# Engineering a nanobody against a Flavobacterium DUF4406 protein

The surface covered by this nanobody on its target, a DUF4406 domain-containing protein from Flavobacterium, was built mainly from helices, with contributions from a strand and several loops. It was rich in acidic side chains, interspersed with nonpolar ones.

Target sequence: MNKTIYIAGKVTGLPAEPTALKFKEAQDELEAKGFDVINPIELINNPKEDWDVAMNKCLEALEYCDAIFMLPCYTDSKGAMIEHRTATKLGIQIYYELETII

Starting nanobody sequence: EVQLVESGGGLVQAGGSLRLFCAASGFTFSKSVMAWLRQAPGKRREWVAYILPGGTATYADSVRDRFTISRDNAKNTVSLQMNSLKPEDTAIYFCAAKDGDSGDRRFLEISLDHWGQGTQVTVSS

Backbone model:
């Protein structure tokens, strides 16, 4: 079974297409390294979904992941900071740079 | 006694729809991860979709936006709505569960604890 990595970063308030590409590029790199990936943009798949509902879905998925990768913009995101705090509480490995993930 | 019983399979023309159902008993359904997997002739079994106890769903890329997994914790059922079916969706579809009482929650260590016998889906061109 492959390790599963959750990608966290800023989505709210950013242009949808460039943001989705940023997450997809990270996902592609992780998959090339042999990991399974939870990409929250694909997980929610509804740009009009209520923020609290989307956040709860993401936190549920994170709970089942082996690690979380923080995109550089994460400090500017309320949702990503909640995910970071949740990962710390649950003992989920936190990565900040793709090259450190092996 | 754990049981997972699939139904709803059959023959359908390309572009059509089917809805699969899985009735579960003998374990704590509301705390379990439920999944659909499929196996086409000569291929390895592959996951299709899974749904977490809280209702969060994840899909394989090949079926994203066409298939929808749902669960009903009151009835201990999980279903798979399959729309815009293609000949490559032809496979035996299996309902499976990761028992929430097994104590291991990580995806890496998810070994599906319970399996149904499968239901055939055939999509004709």
């Amino acid at each position: 079974m492959n390790k599963t990595i959750y990608i966290a970063g800023k989505v709210t308030g950013l242009p949808a297409e460039p943001t989705a590409l940023k997450f997809k590029e990270a996902q592609d790199e992780l998959e090339a390294k042999g990991f399974d990936v939870i990409n929250p943009i694909e997980l929610i798949n509804n740009p009009k979904e209520d923020w609290d509902v989307a956040m709860n879905k993401c936190l549920e998925a994170l709970e089942y992941c082996d690690a979380i990768f923080m995109l550089p913009c994460y400090t500017d995101s309320k949702g990503a900071m909640i995910e970071h705090r949740t990962a710390t509480k649950l003992g989920i490995q936190i990565y900040y740079e793709l090259e450190t993930i092996i | 006694e754990v049981q997972l019983v699939e139904s709803g399979g059959g023959l359908v023309q390309a572009g059509g729809s089917l809805r699969l159902f899985c009735a579960a008993s003998g374990f704590t359904f509301s705390k379990s991860v439920m999944a659909w997997l499929r196996q086409a002739p000569g291929k390895r079994r592959e996951w299709v979709a899974y749904i977490l106890p809280g209702g969060t769903a994840t899909y394989a890329d090949s079926v994203r936006d066409r298939f929808t997994i749902s669960r009903d914790n009151a009835k201990n059922t999980v279903s798979l709505q399959m729309n815009s079916l293609k000949p490559e969706d032809t496979a035996i579809y299996f309902c499976a569960a990761k028992d929430g009482d097994s104590g291991d929650r990580r995806f890496l260590e998810i070994s599906l604890d319970h399996w149904g016998q499968g239901t055939q889906v055939t999509v004709s061109s």

All structures and effects on binding described here came from computation, and none was measured experimentally. Residues are numbered sequentially along each chain, not by an antibody scheme. Each mutant was made from, and compared with, the current lead, which at first was the starting nanobody. All mutations were in the binder.

## 1. Arg105→Ser and Leu108→Pro

The CDR3 mutations Arg105→Ser and Leu108→Pro were together predicted to be deleterious. They removed a positive charge and constrained the loop backbone, but neither parent nor mutant could be placed reliably on the target, so no contact explained the result.

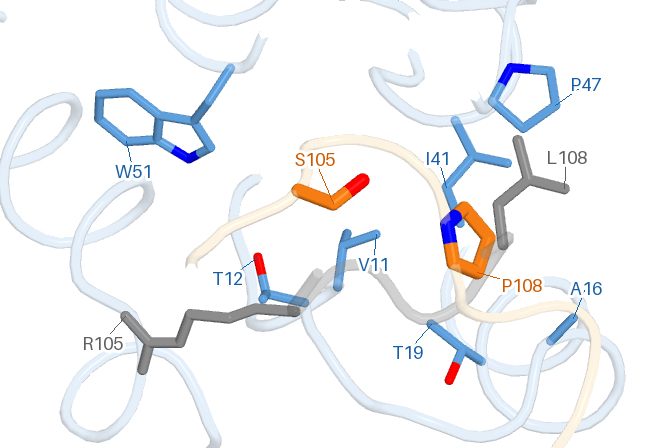
Arg105→Ser and Leu108→Pro, with the old binder laid onto the new pose, showing old side chains in gray, new ones in orange and target residues, including Val11, Ile41 and Trp51, in blue. These views use one predicted model apiece and draw its polar contacts as dashes; only those that persist from model to model count as bonds in the text.

## 2. Leu52→Asp and Arg105→Leu

Combining Leu52→Asp in CDR2 with Arg105→Leu in CDR3 decreased predicted affinity. Both made the binder more negative, which might suit an acidic surface poorly, although without a dependable model of either complex this remained conjecture.

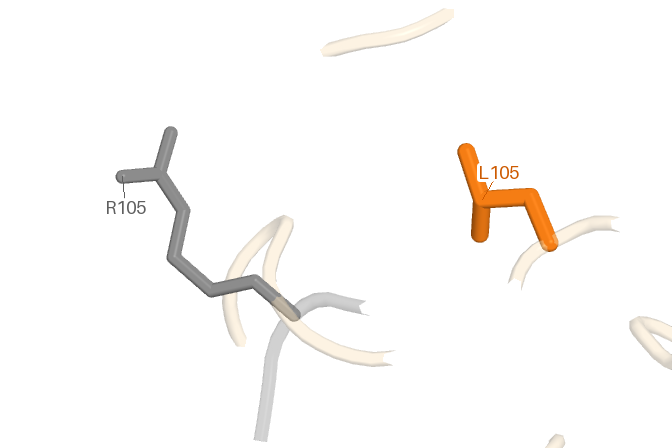
Arg105→Leu, with the old binder laid onto the new pose and no target residue near enough to draw.

## 3. Thr56→Arg

The CDR2 mutant Thr56→Arg was predicted to bind worse. A long, cationic side chain replaced a short, polar one, and the binding mode stayed uncertain. Adding positive charge was evidently not enough at this position.

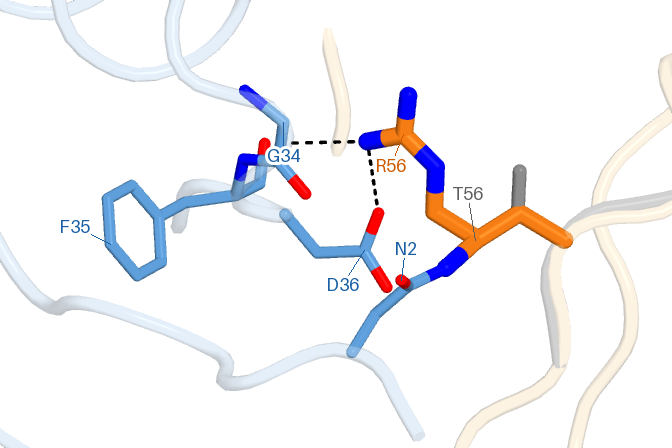
Thr56→Arg near target Asn2, Gly34, Phe35 and Asp36, with the old binder laid onto the new pose.

## 4. Gly54→Phe

Gly54→Phe, also in CDR2, was predicted to be deleterious, and the starting nanobody remained the current lead. Glycine allows tight turns and close approaches that phenylalanine may obstruct, but the modelled orientation was too uncertain to establish a cause.

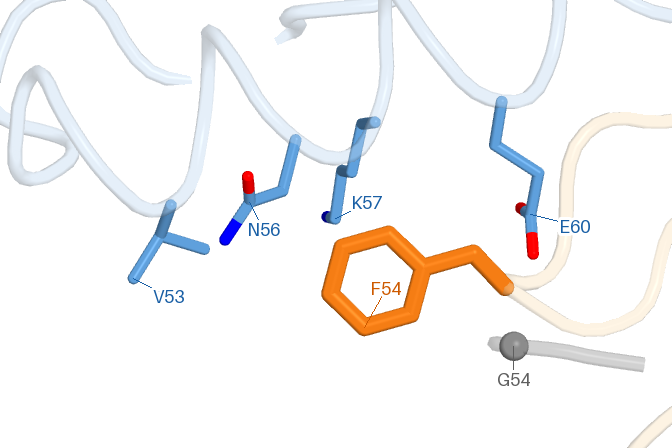
Gly54→Phe with target Val53, Asn56, Lys57 and Glu60.

## 5. Phe107→Leu

With Phe107→Leu in CDR3, predicted affinity increased, and this mutant became the current lead. The parent had lacked a well-defined orientation; the mutant had one, with Leu107 resting against target Tyr64. Leucine is hydrophobic but smaller and more flexible than phenylalanine, and it probably fitted more easily beside the tyrosine ring.

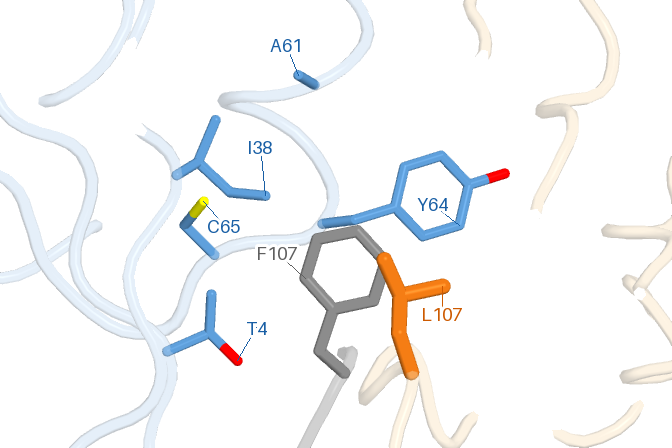
Phe107→Leu with target Thr4, Ile38, Ala61, Tyr64 and Cys65.

## 6. Ala57→Val

Ala57→Val in CDR2 lowered predicted affinity. Ala57 had only grazed target Leu43, and with valine the binder could no longer be placed with confidence. The branched side chain may have disturbed the local shape of CDR2.

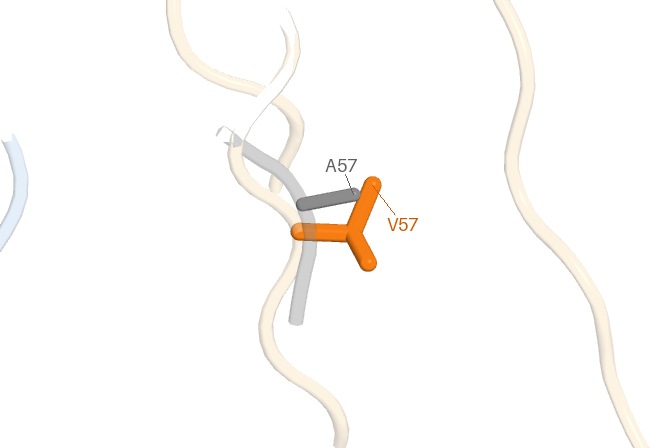
Ala57→Val, with no target residue near enough to draw.

## 7. Thr58→Ile and Leu108→Gly

The mutant carrying Thr58→Ile in CDR2 and Leu108→Gly in CDR3 was predicted to bind far better, and both mutations were carried forward. Thr58 had made only glancing contact with target Ile38 and Leu43, whereas Ile58 packed against Ile38. Leu108 had lain against target Asn2, while Gly108 made no lasting contact.

Replacing a hydroxyl with hydrocarbon plausibly suited the nonpolar Ile38, and glycine may have let CDR3 settle more comfortably. Neither mutation was tested alone, so the gain belonged to the pair.

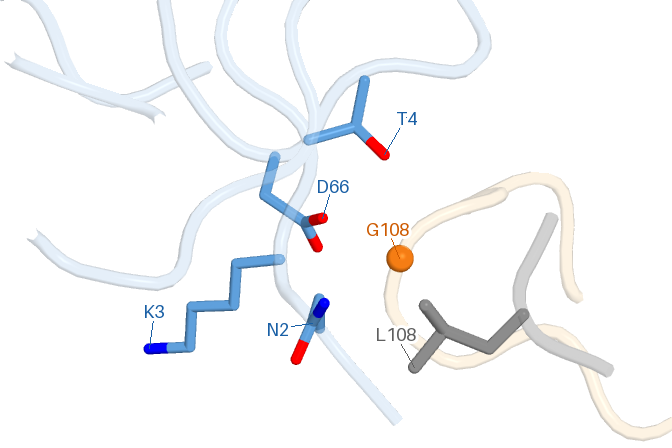
Leu108→Gly near target Asn2, Lys3, Thr4 and Asp66, with the old binder laid onto the new pose.

## 8. Gly54→Arg and Arg105→Ser

Gly54→Arg with Arg105→Ser was predicted to be strongly deleterious. In the current lead, the backbone of Gly54 hydrogen-bonded to target Glu60, while Arg105 lay against target Glu63 and Tyr64 and formed a salt bridge with Glu63. The mutant had no reliable binding mode. Its net charge was unchanged, suggesting that the placement of a charge mattered more than the total.

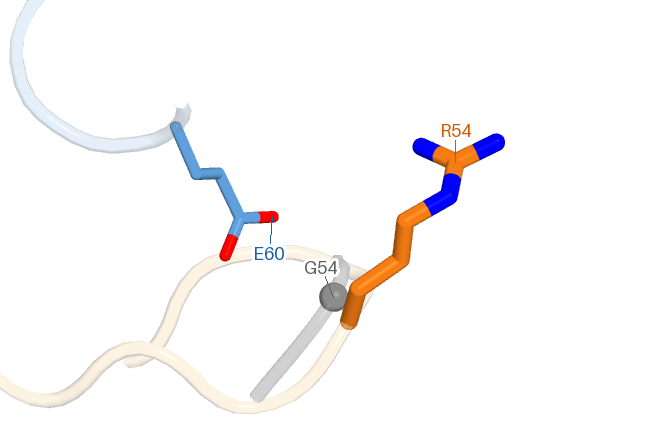
Gly54→Arg beside target Glu60, with the mutant laid onto the earlier design's pose.

## 9. Leu52→His

Predicted affinity decreased with Leu52→His. Both side chains sat against target Glu60, Ala61 and Tyr64. Elsewhere, binder Trp47 and Tyr50 gained contact with target Met1, but binder Asp65 lost its hydrogen bond to target Asn45, and binder Arg106 parted from target Asp66. A polar imidazole may have matched the alanine methyl and tyrosine ring less well than leucine did, though the more distant changes could also have contributed.

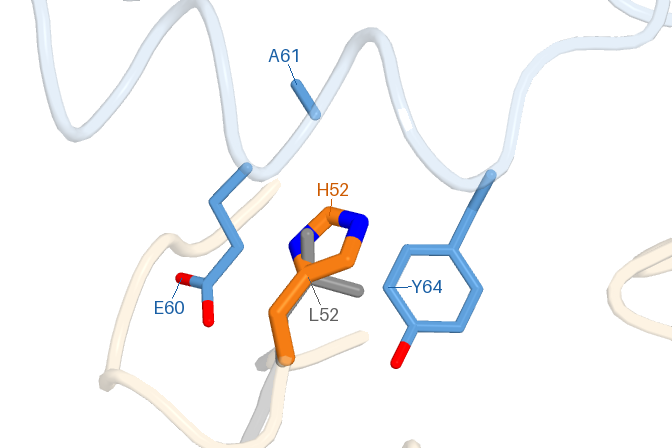
Leu52→His with target Glu60, Ala61 and Tyr64.

## 10. Arg105→Ser

Arg105→Ser on its own caused a large decrease in predicted affinity. Serine is too short to reproduce arginine's packing along target Glu63 and Tyr64 and has no charge to pair with Glu63. The complex became poorly defined, showing that this mutation could do severe damage without the Gly54→Arg that accompanied it in mutant 8.

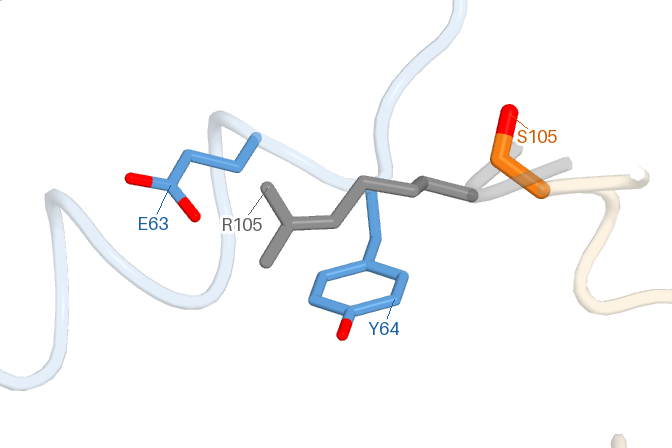
Arg105→Ser beside target Glu63 and Tyr64, with the mutant laid onto the earlier design's pose.

## 11. Leu52→Tyr and Arg106→Ser

The combination of Leu52→Tyr and Arg106→Ser was predicted to bind worse. Tyr52 kept leucine's contacts with target Glu60, Ala61 and Tyr64, but Ser106 in CDR3 did not maintain arginine's contact with target Asp66. A new hydrogen bond from binder Arg105 to the backbone of target Glu63 did not compensate. Either the added bulk at 52 or the loss of a cation near Asp66 could have been responsible.

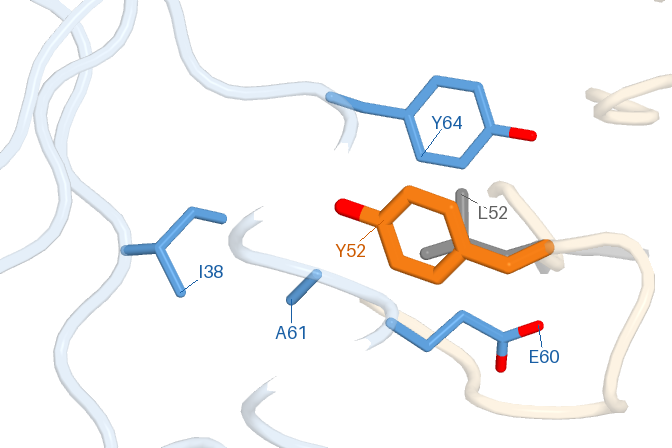
Leu52→Tyr with target Ile38, Glu60, Ala61 and Tyr64.

## 12. Leu107→Pro and Gly108→Pro

Introducing Leu107→Pro and Gly108→Pro was predicted to be deleterious. Position 107 shifted from target Tyr64 to Thr4 and Asp66, and Pro108 took over the tyrosine contact. Binder Ile58 gained contact with target Leu43, but binder Arg105 and Arg106 lost their packing against target Tyr64 and Asp66, respectively. Binder Glu109 also came near the like-charged target Asp36. Consecutive prolines probably held CDR3 in a less complementary shape.

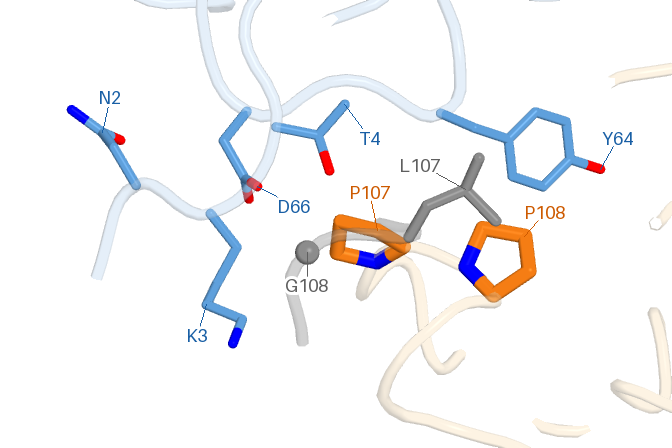
Leu107→Pro and Gly108→Pro with target Asn2, Lys3, Thr4, Tyr64 and Asp66.

## 13. Leu107→Val

Leu107→Val reduced predicted affinity. Where leucine had packed against target Tyr64, valine scarcely reached it. Valine is one carbon shorter and branches nearer the backbone, so this site appeared to require a particular shape as well as hydrophobicity.

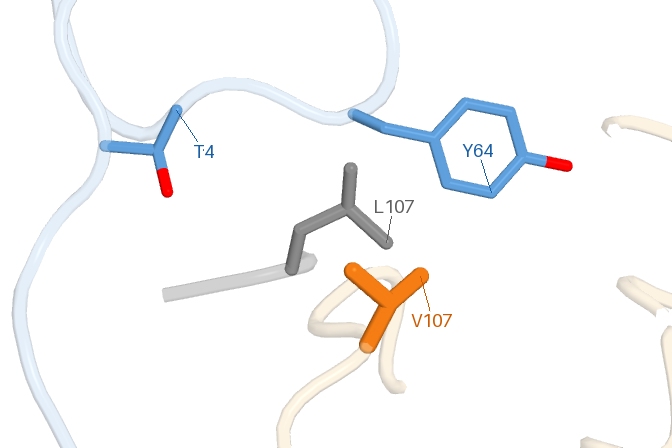
Leu107→Val with target Thr4 and Tyr64.

## 14. Glu109→Asp

Glu109→Asp in CDR3 was predicted to be neutral and was not retained. Glu109 had only brushed target Met1, and Asp109 made no persistent contact. Shortening a peripheral side chain while keeping its charge apparently gave up little.

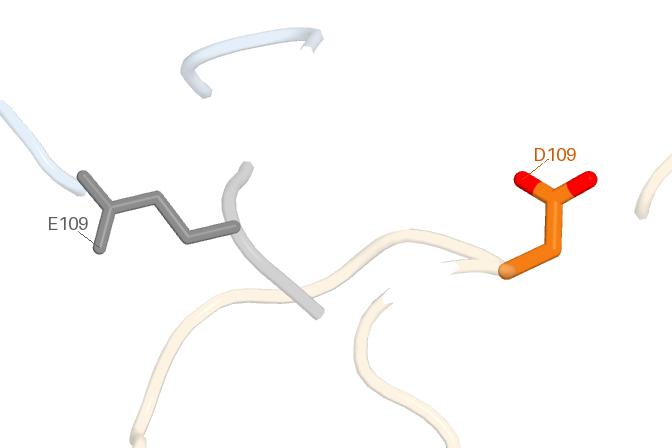
Glu109→Asp, with the old binder laid onto the new pose and no target residue near enough to draw.

## 15. Leu52→Ile and Arg106→Asn

With Leu52→Ile and Arg106→Asn, the nanobody was predicted to bind far worse. Leu52 had rested on target Glu60, Ala61 and Tyr64, and Arg106 on target Asp66, but the mutant yielded no trustworthy complex. Altered branching at 52 and lost charge and reach at 106 were both plausible causes, and they could not be separated.

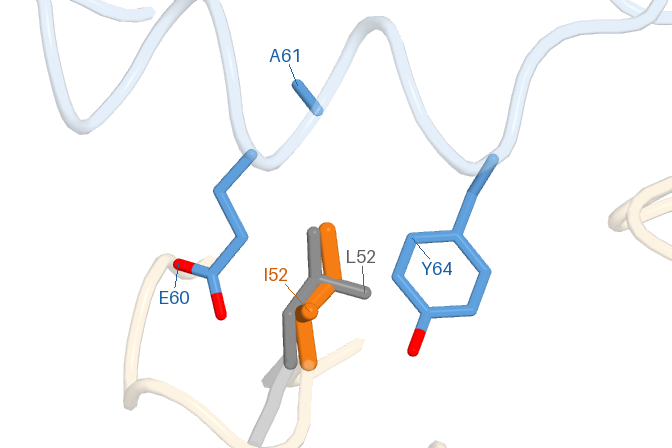
Leu52→Ile with target Glu60, Ala61 and Tyr64.

## 16. Arg105→Met

Predicted affinity fell sharply with Arg105→Met. Methionine is long enough to imitate some of arginine's packing against target Glu63 and Tyr64, but it cannot form the salt bridge. The binding mode became uncertain, as it had with serine, implying that the charged guanidinium group was needed and length alone was insufficient.

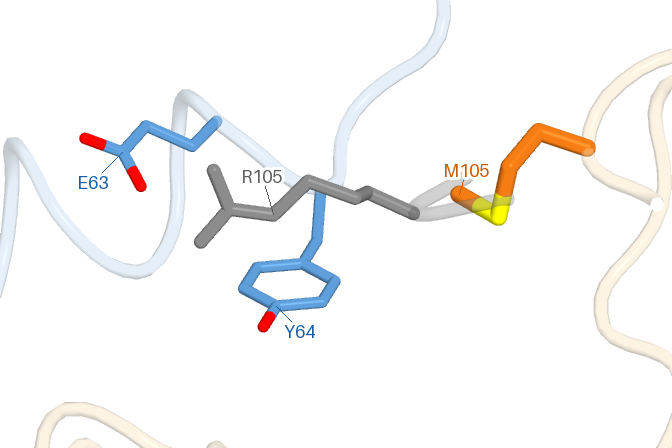
Arg105→Met beside target Glu63 and Tyr64, with the mutant laid onto the earlier design's pose.

## 17. Val33→Ala

Val33→Ala in CDR1 was predicted to be beneficial, and the mutant became the current lead. Both residues packed against target Tyr64, so the contacts alone did not explain the gain. With binder Leu52, Arg105 and Leu107 also gathered around that ring, a smaller side chain may have relieved crowding.

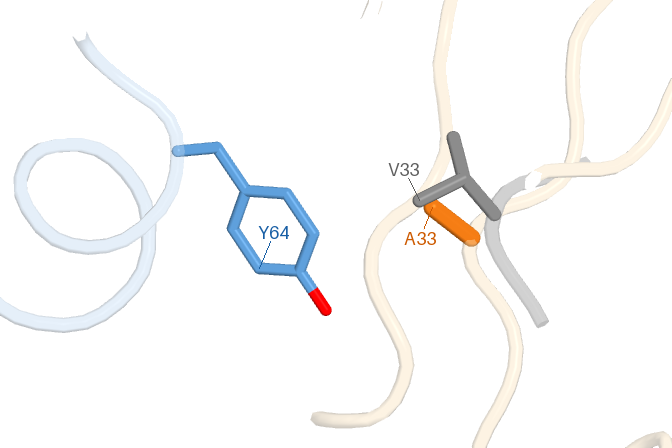
Val33→Ala with target Tyr64.

## 18. Leu107→Ile

The Leu107→Ile mutant was predicted to bind worse, and leucine was kept. Both isomers lay against target Tyr64, so no lost contact accounted for the difference. Taken with the valine mutant, the result suggested that branching at the β-carbon suited this position poorly.

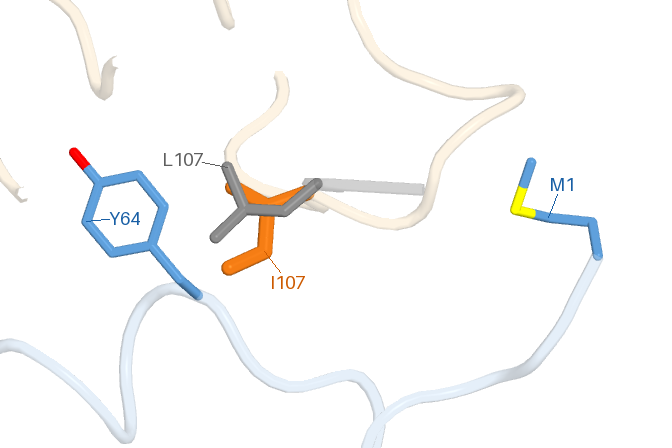
Leu107→Ile with target Met1 and Tyr64.

## The final design and what the target wants

Mutant 17 was the best of the series and was predicted to bind far better than the starting nanobody, through a confidently modelled interface. It carried Val33→Ala, Thr58→Ile, Phe107→Leu and Leu108→Gly.

Final nanobody sequence: EVQLVESGGGLVQAGGSLRLFCAASGFTFSKSAMAWLRQAPGKRREWVAYILPGGTAIYADSVRDRFTISRDNAKNTVSLQMNSLKPEDTAIYFCAAKDGDSGDRRLGEISLDHWGQGTQVTVSS

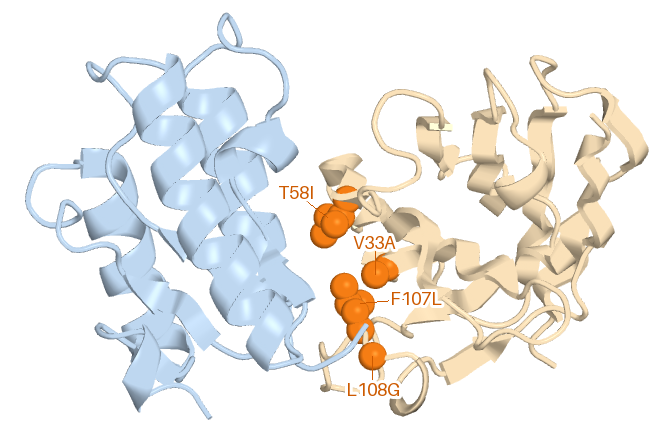
The whole final complex, with the target in pale blue, the binder in pale orange and side chains that differ from the start as orange spheres.

The interface centred on target Tyr64, which was surrounded by binder Ala33, Leu52, Pro53, Arg105 and Leu107. Beside it, target Glu63 formed the salt bridge with binder Arg105, and target Glu60 accepted hydrogen bonds from binder Gly54 and Thr56. Thr56 also lay against target Leu43 and Lys57, binder Ile58 against target Ile38, and binder Trp47 and Tyr50 against target Met1. In the binder's framework, Arg64 formed a salt bridge with target Glu42 and Asp65 hydrogen-bonded to target Asn45, although Asp61 sat near the like charges of target Glu31 and Glu42.

The predictions favored, above all, arginine at binder position 105, together with closely fitting nonpolar side chains around target Tyr64: alanine at 33 and leucine at 52 and 107. They also favored isoleucine at 58 with glycine at 108, as a pair, and, less conclusively, keeping Gly54, Thr56, Ala57 and Arg106. They disfavored an uncharged residue at 105, phenylalanine or β-branched residues at 107, histidine at 52, bulk at 54, and consecutive prolines at 107 and 108.